# Nanobody replacements against a DUF2693 domain-containing protein

Target sequence: MAIENRNQLSEIMNLAWQMVKRNGYTMSEALKVAWTNIKLLALLQKKIVEFYFKKTDGTLRQAFGTLKEGLIGEVKGTGRNLNDNLQVYWDTEKEEYRCFKKCNLVRFSK

Starting nanobody binder, numbered sequentially: EVQLVESGGGVVQPGRSLRLSCAASGFTISDDEMHWVRQAPGKGLEWIGNIENSGTIDYNPSLKSLVTISRDDSTNTLYLQMNSLRAEDTAIYYCARVGYTSPGDPGDYKLSWGKGTLVTVSS

Here is the predicted structure of the unmutated complex.
């Protein structure tokens, strides 16, 4: 019980520090985005989730994605994350694996 | 079609150096973010570093003293120079592409992987 909460807190803090160091966020901003990423990842394991991230031009992209086995396509081996700063997901509309930079996540539904 | 082909792996003695190559086709390597990752036997993936389209290079801090990433735009080839190799550097080494969308695409990234090249550091 407490170990799971401690691991999640450690994960959030590490992600937030990377955003402060690499992306110019304040710690407050970084913590909000880090929490959003951790919550989204948990939902992606369970279902298709609607979420939003900033594109390179500053506009929002709406995505419908999942990491749940059985909802992803039959293509294996392409869902692996490169590092802690990227989040891979199966894009249900484009029918392929895609990824976004965690620092650019804005929000998700449900 | 995007292809990434790693080469330069093999058996090397501890303390030696090795240079890996990743030949890219189907895209211009300088347009995208290129990464090196490795996977040791029985372990998860370990990120080594990347080179951005701008030429900016970033490394895993634990490996920074051992590796150098470079890119040759004229041959569309990514390189990984590894020095002072040790047994724990035995792994399959992959290159990977984080592709920026073309103009007009909504702007998430495509992730492409090479098949990997095996490096075995053995006395």
């Amino acid at each position: 019980m407490a170990i799971e909460n401690r691991n999640q807190l450690s994960e959030i803090m590490n992600l937030a520090w990377q955003m402060v160091k690499r992306n110019g966020y304040t710690m407050s901003e970084a913590l909000k985005v880090a929490w959003t990423n951790i919550k989204l990842l948990a939902l992606l394991q369970k279902k298709i989730v609607e979420f939003y991230f900033k594109k390179t031009d500053g506009t929002l992209r709406q995505a419908f994605g999942t990491l749940k086995e059985g909802l992803i396509g039959e293509v294996k081996g392409t869902g692996r994350n490169l590092n802690d700063n990227l989040q891979v997901y199966w894009d249900t509309e484009k029918e392929e694996y895609r990824c976004f930079k965690k620092c650019n996540l804005v929000r998700f539904s449900k | 079609e995007v292809q990434l082909v790693e080469s330069g792996g093999g058996v090397v003695q501890p303390g030696r150096s090795l240079r890996l190559s990743c030949a890219a086709s189907g895209f211009t390597i300088s347009d995208d973010e290129m990464h090196w990752v490795r996977q040791a036997p029985g372990k998860g993936l370990e990120w080594i570093g990347n080179i951005e389209n701008s030429g900016t290079i970033d490394y895993n801090p634990s490996l920074k003293s051992l590796v150098t990433i470079s890119r040759d735009d004229s041959t569309n080839t990514l390189y990984l120079q590894m020095n002072s190799l040790r047994a724990e550097d035995t792994a399959i080494y992959y290159c990977a592409r984080v592709g920026y969308t073309s103009p007009g695409d909504p702007g998430d990234y495509k992730l492409s992987w090479g098949k990997g090249t095996l490096v075995t550091v053995s006395s």

All structures and outcomes here come from computation, not from experiment.

## Glycine 107 to tyrosine, aspartate 108 to phenylalanine, lysine 110 to glutamine

In the binder's CDR3 loop, Gly107 grazes target Phe53 and Lys55, Asp108 forms salt bridges with target Arg61 and Arg98, and Lys110 pairs with target Glu96. In which direction do these replacements shift predicted affinity?

Result: Downward; predicted affinity drops sharply. No reliable binding arrangement emerges, plausibly because the salt bridges are removed. The starting design remains the current lead.

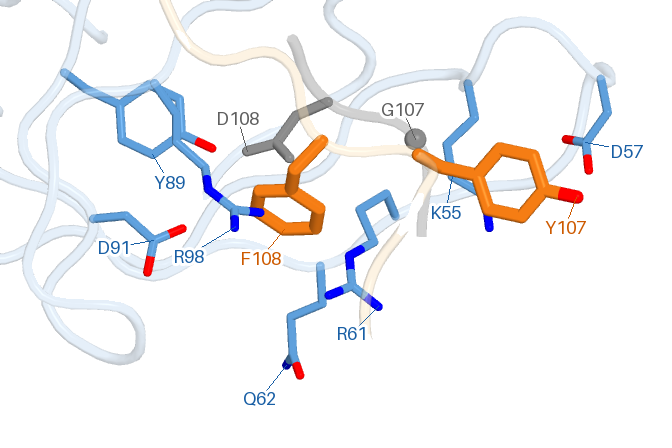
Aspartate 108 to phenylalanine and glycine 107 to tyrosine, with old side chains gray, new ones orange, and target residues, including Arg61 and Arg98, blue. These views use one predicted model apiece and draw its polar contacts as dashes; the discussion ignores those that don't recur across predictions.

## Glutamate 33 to tyrosine, proline 106 to tyrosine, aspartate 108 to glutamate

Glu33 in CDR1 pairs with target Lys101. In CDR3, Pro106 brushes target Lys55 and Arg61, and Asp108 bridges the target arginines. Would this candidate be expected to raise or lower binding?

Result: It is expected to lower it greatly. The binder's placement is uncertain. Glutamate keeps the charge at 108, so length may matter, though either tyrosine could be responsible.

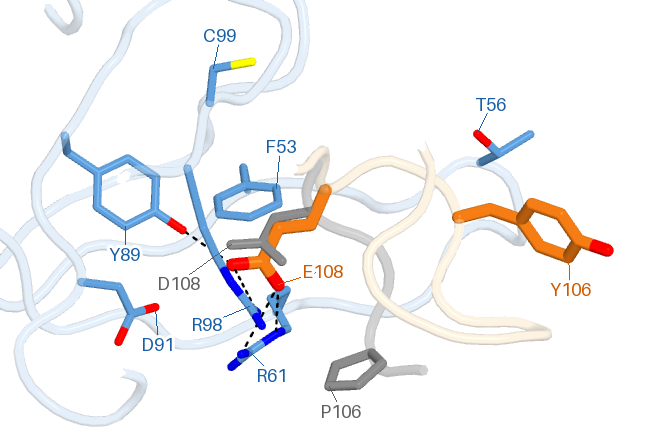
Aspartate 108 to glutamate and proline 106 to tyrosine, with target Thr56, Arg61 and Arg98.

## Threonine 56 to asparagine, tyrosine 100 to aspartate, proline 106 to tyrosine, leucine 111 to tyrosine

Binder Thr56 in CDR2 has no stable contact. In CDR3, Tyr100 and Pro106 skim the target, while Leu111 rests on target Leu82. Would these replacements strengthen the modelled grip?

Result: No, the predicted grip weakens. There is no dependable pose, but tyrosine may fit poorly against target Leu82.

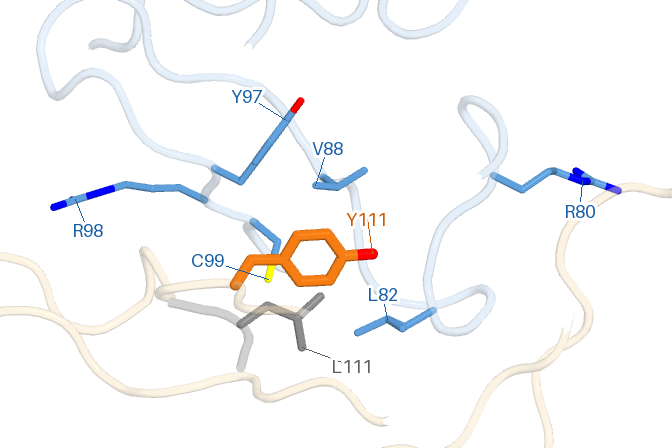
Leucine 111 to tyrosine, with target Leu82 and Val88.

## Asparagine 53 to aspartate, isoleucine 57 to threonine, tyrosine 100 to glutamine

Asn53 and Ile57 in CDR2 lack lasting contacts, and binder Tyr100 grazes target Thr56 and Lys101. Is this candidate predicted to bind less or more avidly than the current lead?

Result: About equally avidly, by prediction, and it is not kept. None of the new residues engages the target steadily, which probably explains the tolerance.

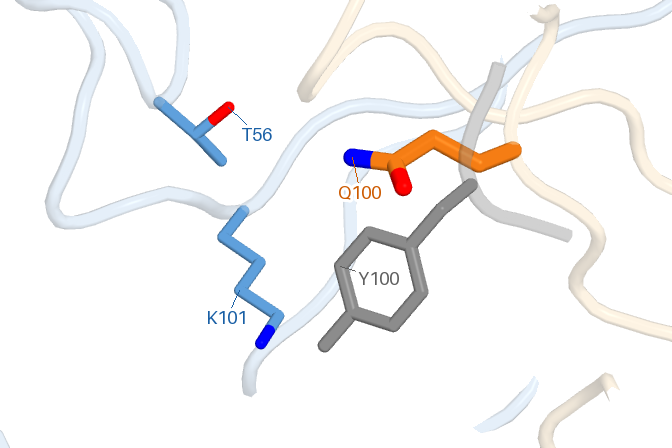
Tyrosine 100 to glutamine, with target Thr56 and Lys101.

## Threonine 101 to isoleucine, proline 106 to isoleucine, tyrosine 109 to arginine

In CDR3, Thr101 and Pro106 touch the target lightly, while Tyr109 lies against target Cys99 and Lys101, pairing backbones with the cysteine. Say whether these replacements hurt or help.

Result: They hurt predicted binding. The pose is unresolved, but binder Arg109 could be repelled by target Lys101.

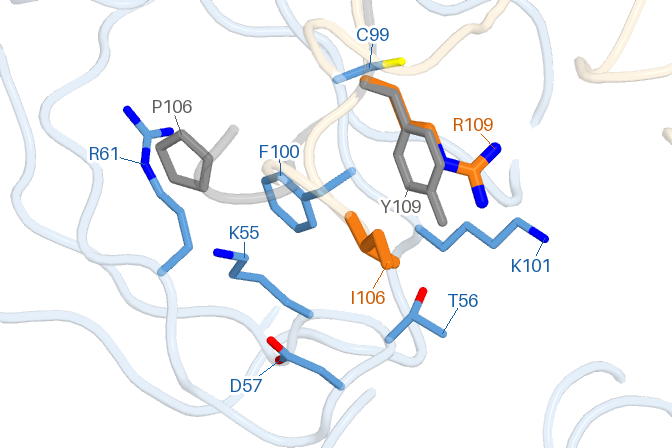
Tyrosine 109 to arginine and proline 106 to isoleucine, with target Lys55, Cys99 and Lys101.

## Histidine 35 to methionine, aspartate 58 to tyrosine, aspartate 108 to tyrosine

His35 in CDR1 meets target Leu82, Asp58 in CDR2 pairs with target Arg22, and binder Asp108 holds target Arg61 and Arg98. Predict which way affinity shifts.

Result: Downward; affinity likely drops steeply. No convincing pose appears, perhaps because these target arginines lose their acidic partners.

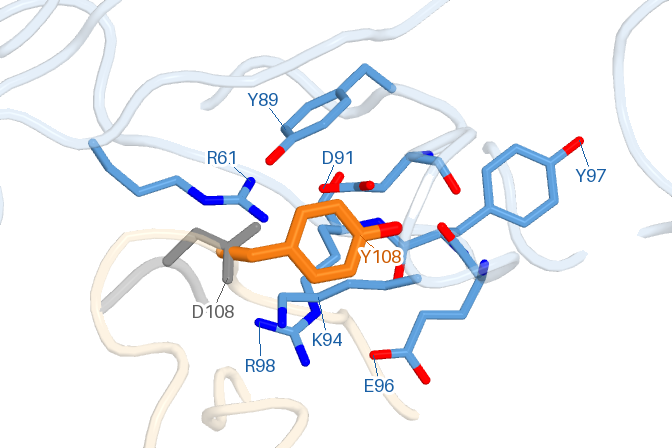
Aspartate 108 to tyrosine, overlaid on the earlier pose, with target Arg61 and Arg98.

## Tyrosine 100 to histidine, glycine 107 to threonine, aspartate 108 to arginine

Binder Tyr100 and Gly107 make glancing contacts, while Asp108 adds a hydrogen bond with target Tyr89 to its salt bridges. Should predicted binding rise or fall?

Result: Fall a long way, most likely. The binder cannot be placed reliably. A positive charge facing target Arg61 and Arg98 would presumably turn attraction into repulsion.

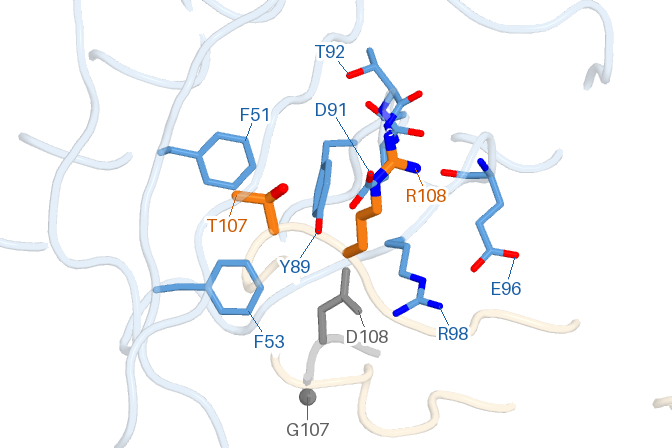
Aspartate 108 to arginine and glycine 107 to threonine, overlaid on the earlier pose, with target Phe53, Tyr89 and Arg98.

## Aspartate 58 to threonine, aspartate 108 to arginine, tyrosine 109 to valine

Both binder aspartates pair with target arginines, and binder Tyr109 covers target Cys99 and Lys101. Would this candidate be expected to grip more firmly?

Result: No, the modelled grip is far weaker. No pose is trustworthy; lost charge pairing and lost aromatic packing may both contribute.

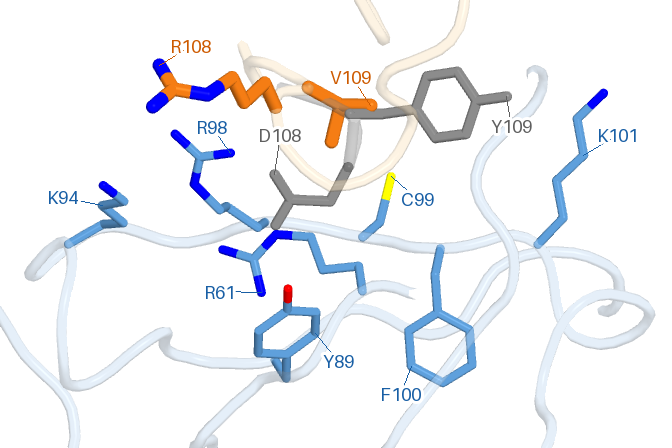
Aspartate 108 to arginine and tyrosine 109 to valine, with target Arg61, Arg98 and Cys99.

## Glutamate 33 to proline, threonine 101 to isoleucine, proline 106 to asparagine

Binder Glu33 pairs with target Lys101, Thr101 brushes target Arg98, and Pro106 skims target Lys55 and Arg61. Is computed binding less or more avid after these replacements?

Result: More avid, by prediction, and this becomes the current lead. Binder Pro33 has no stable contact, but Ile101 lies against target Arg98 and Asn106 pairs backbones with target Thr56. Binder Asp105 switches its salt bridge from target Arg98 to Lys101. The gain may reflect a reseated CDR3, though no replacement is isolated.

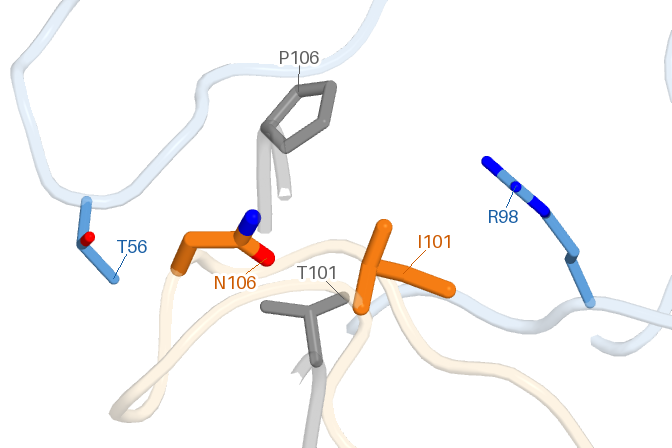
Proline 106 to asparagine and threonine 101 to isoleucine, with target Thr56 and Arg98 and the old binder overlaid on the new pose.

## Isoleucine 101 to asparagine, aspartate 105 to asparagine, asparagine 106 to proline

Binder Ile101 rests on target Arg98. Further along CDR3, Asp105 pairs with target Lys101 and, like Asn106, hydrogen-bonds to target Thr56. Do these replacements hurt or help?

Result: They hurt predicted binding badly. Binder Asn101 disengages, and Asn105 and Pro106 touch only lightly. Losing nonpolar packing and a salt bridge together may loosen the loop.

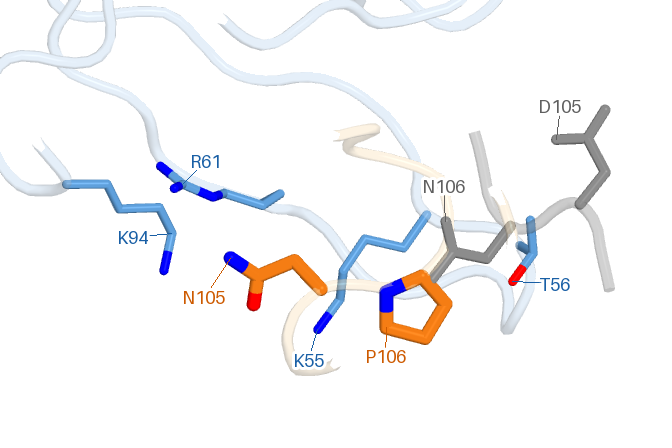
Aspartate 105 to asparagine and asparagine 106 to proline, with target Lys55 and Thr56 and the old binder overlaid on the new pose.

## Proline 33 to glutamate, serine 102 to aspartate, aspartate 105 to asparagine, asparagine 106 to proline

Binder Pro33 and CDR3's Ser102 have no steady partners, while Asp105 and Asn106 bond to target Thr56. Predict the direction of the affinity shift.

Result: Upward; affinity likely rises, making this the current lead. Binder Asn105 hydrogen-bonds to target Thr56 and Asp57, and Pro106 pairs backbones with that threonine. Binder Asp102 grazes target Lys55, and Glu33 stays free. A neutral amide may suit the acidic target Asp57, but the previous candidate shares Asn105 and Pro106, so their value apparently depends on binder Ile101, Asp102 or Glu33.

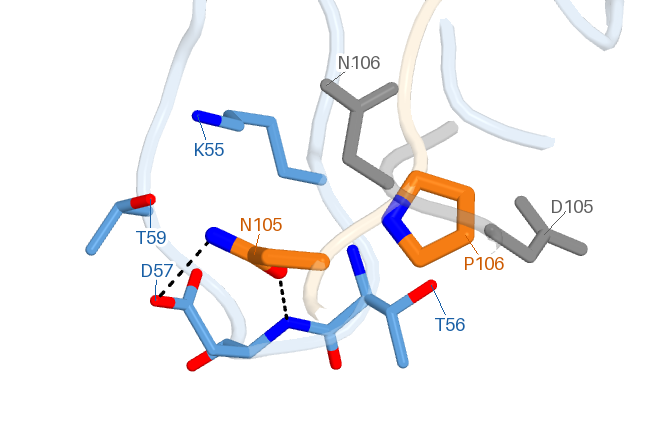
Aspartate 105 to asparagine and asparagine 106 to proline, with target Thr56 and Asp57 and the old binder overlaid on the new pose.

## Isoleucine 57 to threonine, alanine 96 to valine, tyrosine 100 to aspartate

Binder Ile57 and Tyr100 lack stable contacts, and Ala96, at the base of CDR3, just reaches target Leu82. Is this candidate predicted to raise or lower binding?

Result: Raise it, most likely, and it becomes the current lead. Binder Val96 now sits against target Leu82, while Thr57 and Asp100 remain unengaged. Binder Glu33 and Asp102 gain salt bridges to target Lys101 and Lys55, respectively. Fuller hydrophobic packing is a plausible cause, though valine is not tested alone.

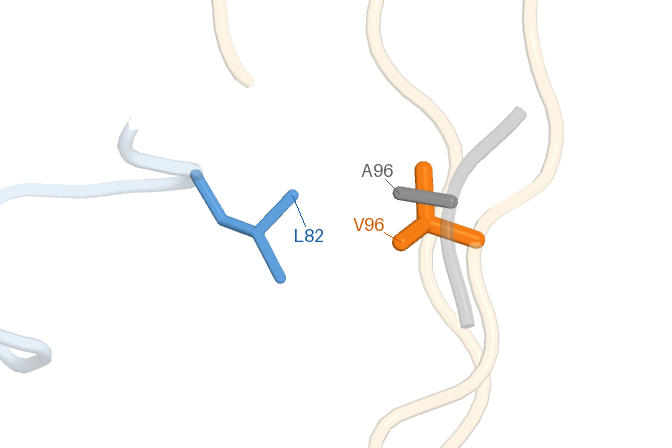
Alanine 96 to valine, with target Leu82.

## Histidine 35 to methionine, valine 96 to isoleucine, valine 98 to alanine, isoleucine 101 to glutamine

Binder His35 and Val96 press on target Leu82, which CDR3's Val98 grazes, and Ile101 meets target Arg98. Would these replacements tighten the modelled grip?

Result: No, it is expected to weaken. Binder Met35 shifts to target Leu86, Ile96 and Ala98 make only faint contacts, and Gln101 still meets target Arg98. The fit around target Leu82 seems to suffer.

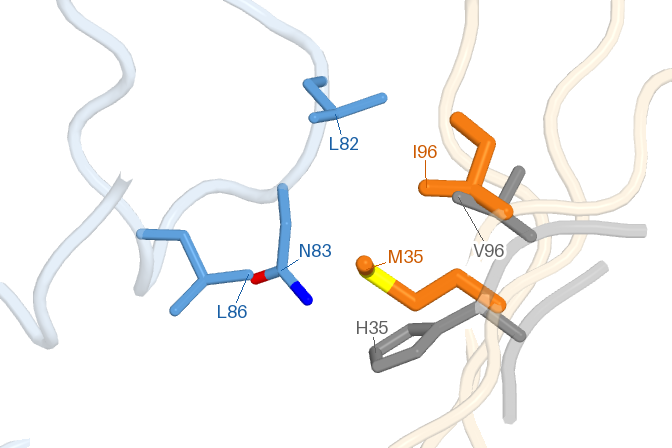
Histidine 35 to methionine and valine 96 to isoleucine, with target Leu82 and Leu86.

## Isoleucine 101 to glutamine, glycine 107 to valine, aspartate 108 to glutamate, leucine 111 to valine

Binder Ile101 and Asp108 engage target Arg98, Gly107 skims target Phe53, and Leu111 contacts target Leu82 and Cys99. Is this candidate expected to bind less or more avidly?

Result: Far less avidly, by prediction, with no settled pose. Glutamate at 108 again accompanies a large loss, suggesting that charge alone is insufficient.

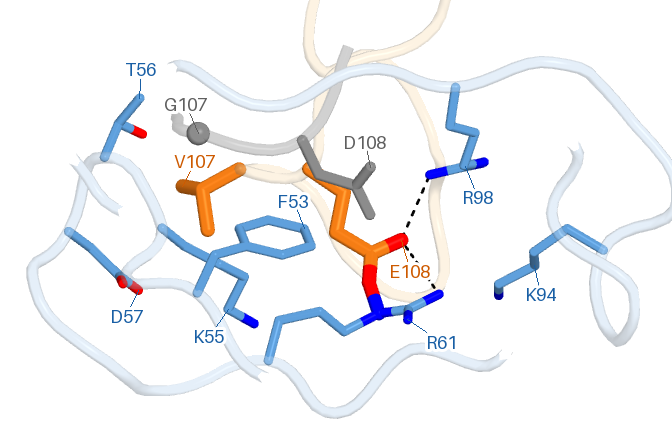
Aspartate 108 to glutamate and glycine 107 to valine, with target Phe53, Arg61 and Arg98.

## Valine 96 to alanine, aspartate 102 to leucine, tyrosine 109 to isoleucine, lysine 110 to aspartate

Binder Val96 and Tyr109 lie against target Leu82 and Cys99, while binder Asp102 and Lys110 pair with target Lys55 and Glu96, respectively. Say whether this hurts or helps.

Result: It hurts computed binding severely. The pose is uncertain, but both salt bridges are removed, and binder Asp110 may repel target Glu96.

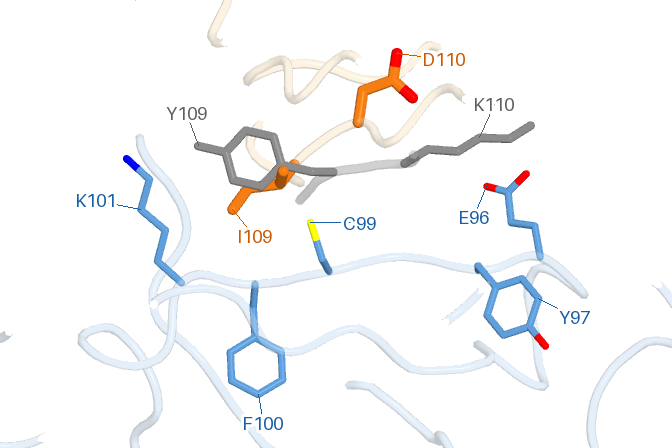
Tyrosine 109 to isoleucine and lysine 110 to aspartate, with target Glu96, Cys99 and Lys101.

## Histidine 35 to asparagine, aspartate 58 to tryptophan, proline 106 to glutamine, glycine 107 to isoleucine

Binder His35 meets target Leu82, Asp58 pairs with target Arg22, Pro106 bonds to target Thr56, and Gly107 brushes target Phe53. Which way does predicted affinity move?

Result: Downward; affinity likely drops greatly. Binder Asn35 and Trp58 keep those neighbours, but the salt bridge is gone. Binder Ile107 presses on target Lys55, which Gln106 merely grazes, and hydrogen bonds to the backbone of target Thr56 and Asp57 vanish. Added bulk may displace the loop.

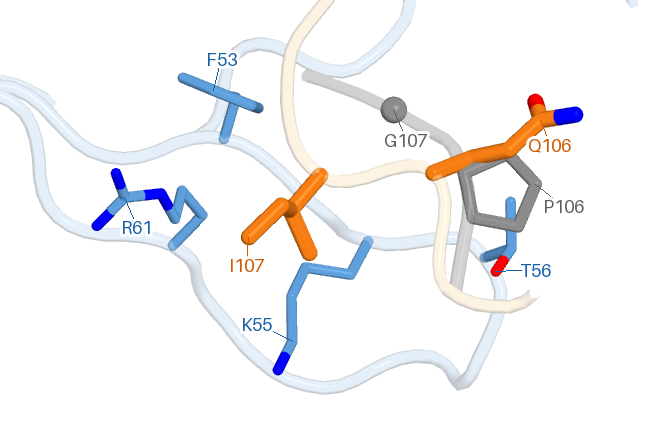
Glycine 107 to isoleucine and proline 106 to glutamine, with target Phe53, Lys55 and Thr56.

## Glutamate 33 to glutamine, histidine 35 to tyrosine, asparagine 105 to glutamate, proline 106 to threonine

Binder Glu33 pairs with target Lys101, His35 touches target Leu82, and Asn105 and Pro106 bond to the target's Thr56 loop. Should computed binding rise or fall?

Result: Fall, most likely. Binder Tyr35 reaches target Leu82 and Leu86, and Thr106 still bonds to target Thr56, but binder Gln33 disengages and Glu105 only brushes target Lys55. The lost salt bridge and asparagine hydrogen bonds probably outweigh the added packing.

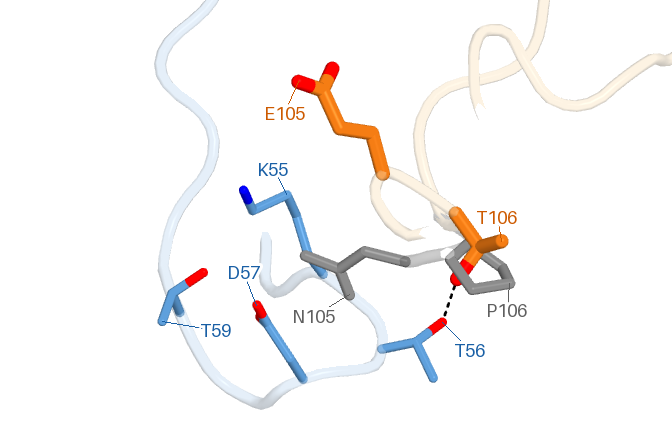
Asparagine 105 to glutamate and proline 106 to threonine, with target Lys55, Thr56 and Asp57.

## Glutamate 33 to tyrosine, asparagine 105 to aspartate, leucine 111 to phenylalanine

Binder Glu33 pairs with target Lys101, Asn105 bonds to target Asp57 and Thr59, and Leu111 rests on target Leu82 and Cys99. Would these replacements be expected to strengthen the grip?

Result: No, the predicted grip is much weaker, with no reliable pose. Earlier leads tolerate Asp105, so the new aromatic rings may share the blame.

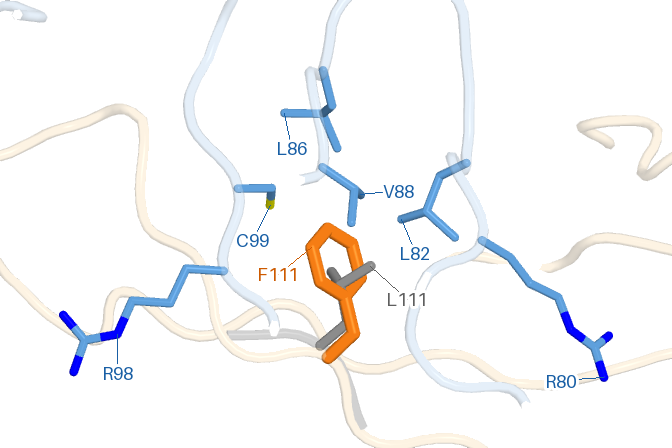
Leucine 111 to phenylalanine, overlaid on the earlier pose, with target Leu82 and Cys99.

## The replacements carried forward

The best design is the current lead, predicted to bind far better than the start, with moderate confidence in its interface. It differs from the start by Thr57, Val96, Asp100, Ile101, Asp102 and Asn105.

Final sequence: EVQLVESGGGVVQPGRSLRLSCAASGFTISDDEMHWVRQAPGKGLEWIGNIENSGTTDYNPSLKSLVTISRDDSTNTLYLQMNSLRAEDTAIYYCVRVGDIDPGNPGDYKLSWGKGTLVTVSS

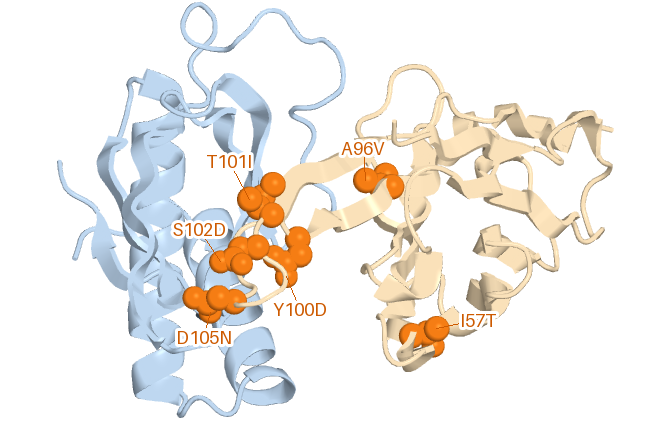
The final complex, with the target pale blue, the binder pale orange, and side chains that differ from the start as orange spheres.

## What this target wants

The predictions favor acidic binder residues facing the target's positive charges: Asp108 for target Arg61 and Arg98, Asp58 for target Arg22, Glu33 for target Lys101, and Asp102 for target Lys55. Binder Lys110 supplies the opposite charge for target Glu96.

They also favor close packing around target Leu82 by binder His35, Val96, Leu111 and framework Trp47 and Trp113. CDR3 does best with nonpolar Ile101 against target Arg98, aromatic Tyr109 along target Cys99, and an amide at 105 that joins the Pro106 backbone in hydrogen-bonding to the target's Thr56 loop. Binder positions 53, 57 and 100 appear tolerant.

Because replacements always come in groups, individual preferences remain inferences. The predictions most consistently disfavor replacing binder Asp108, even with glutamate. They also argue against enlarging Gly107, removing the ring at 109, or exchanging Leu111 for an aromatic or smaller side chain.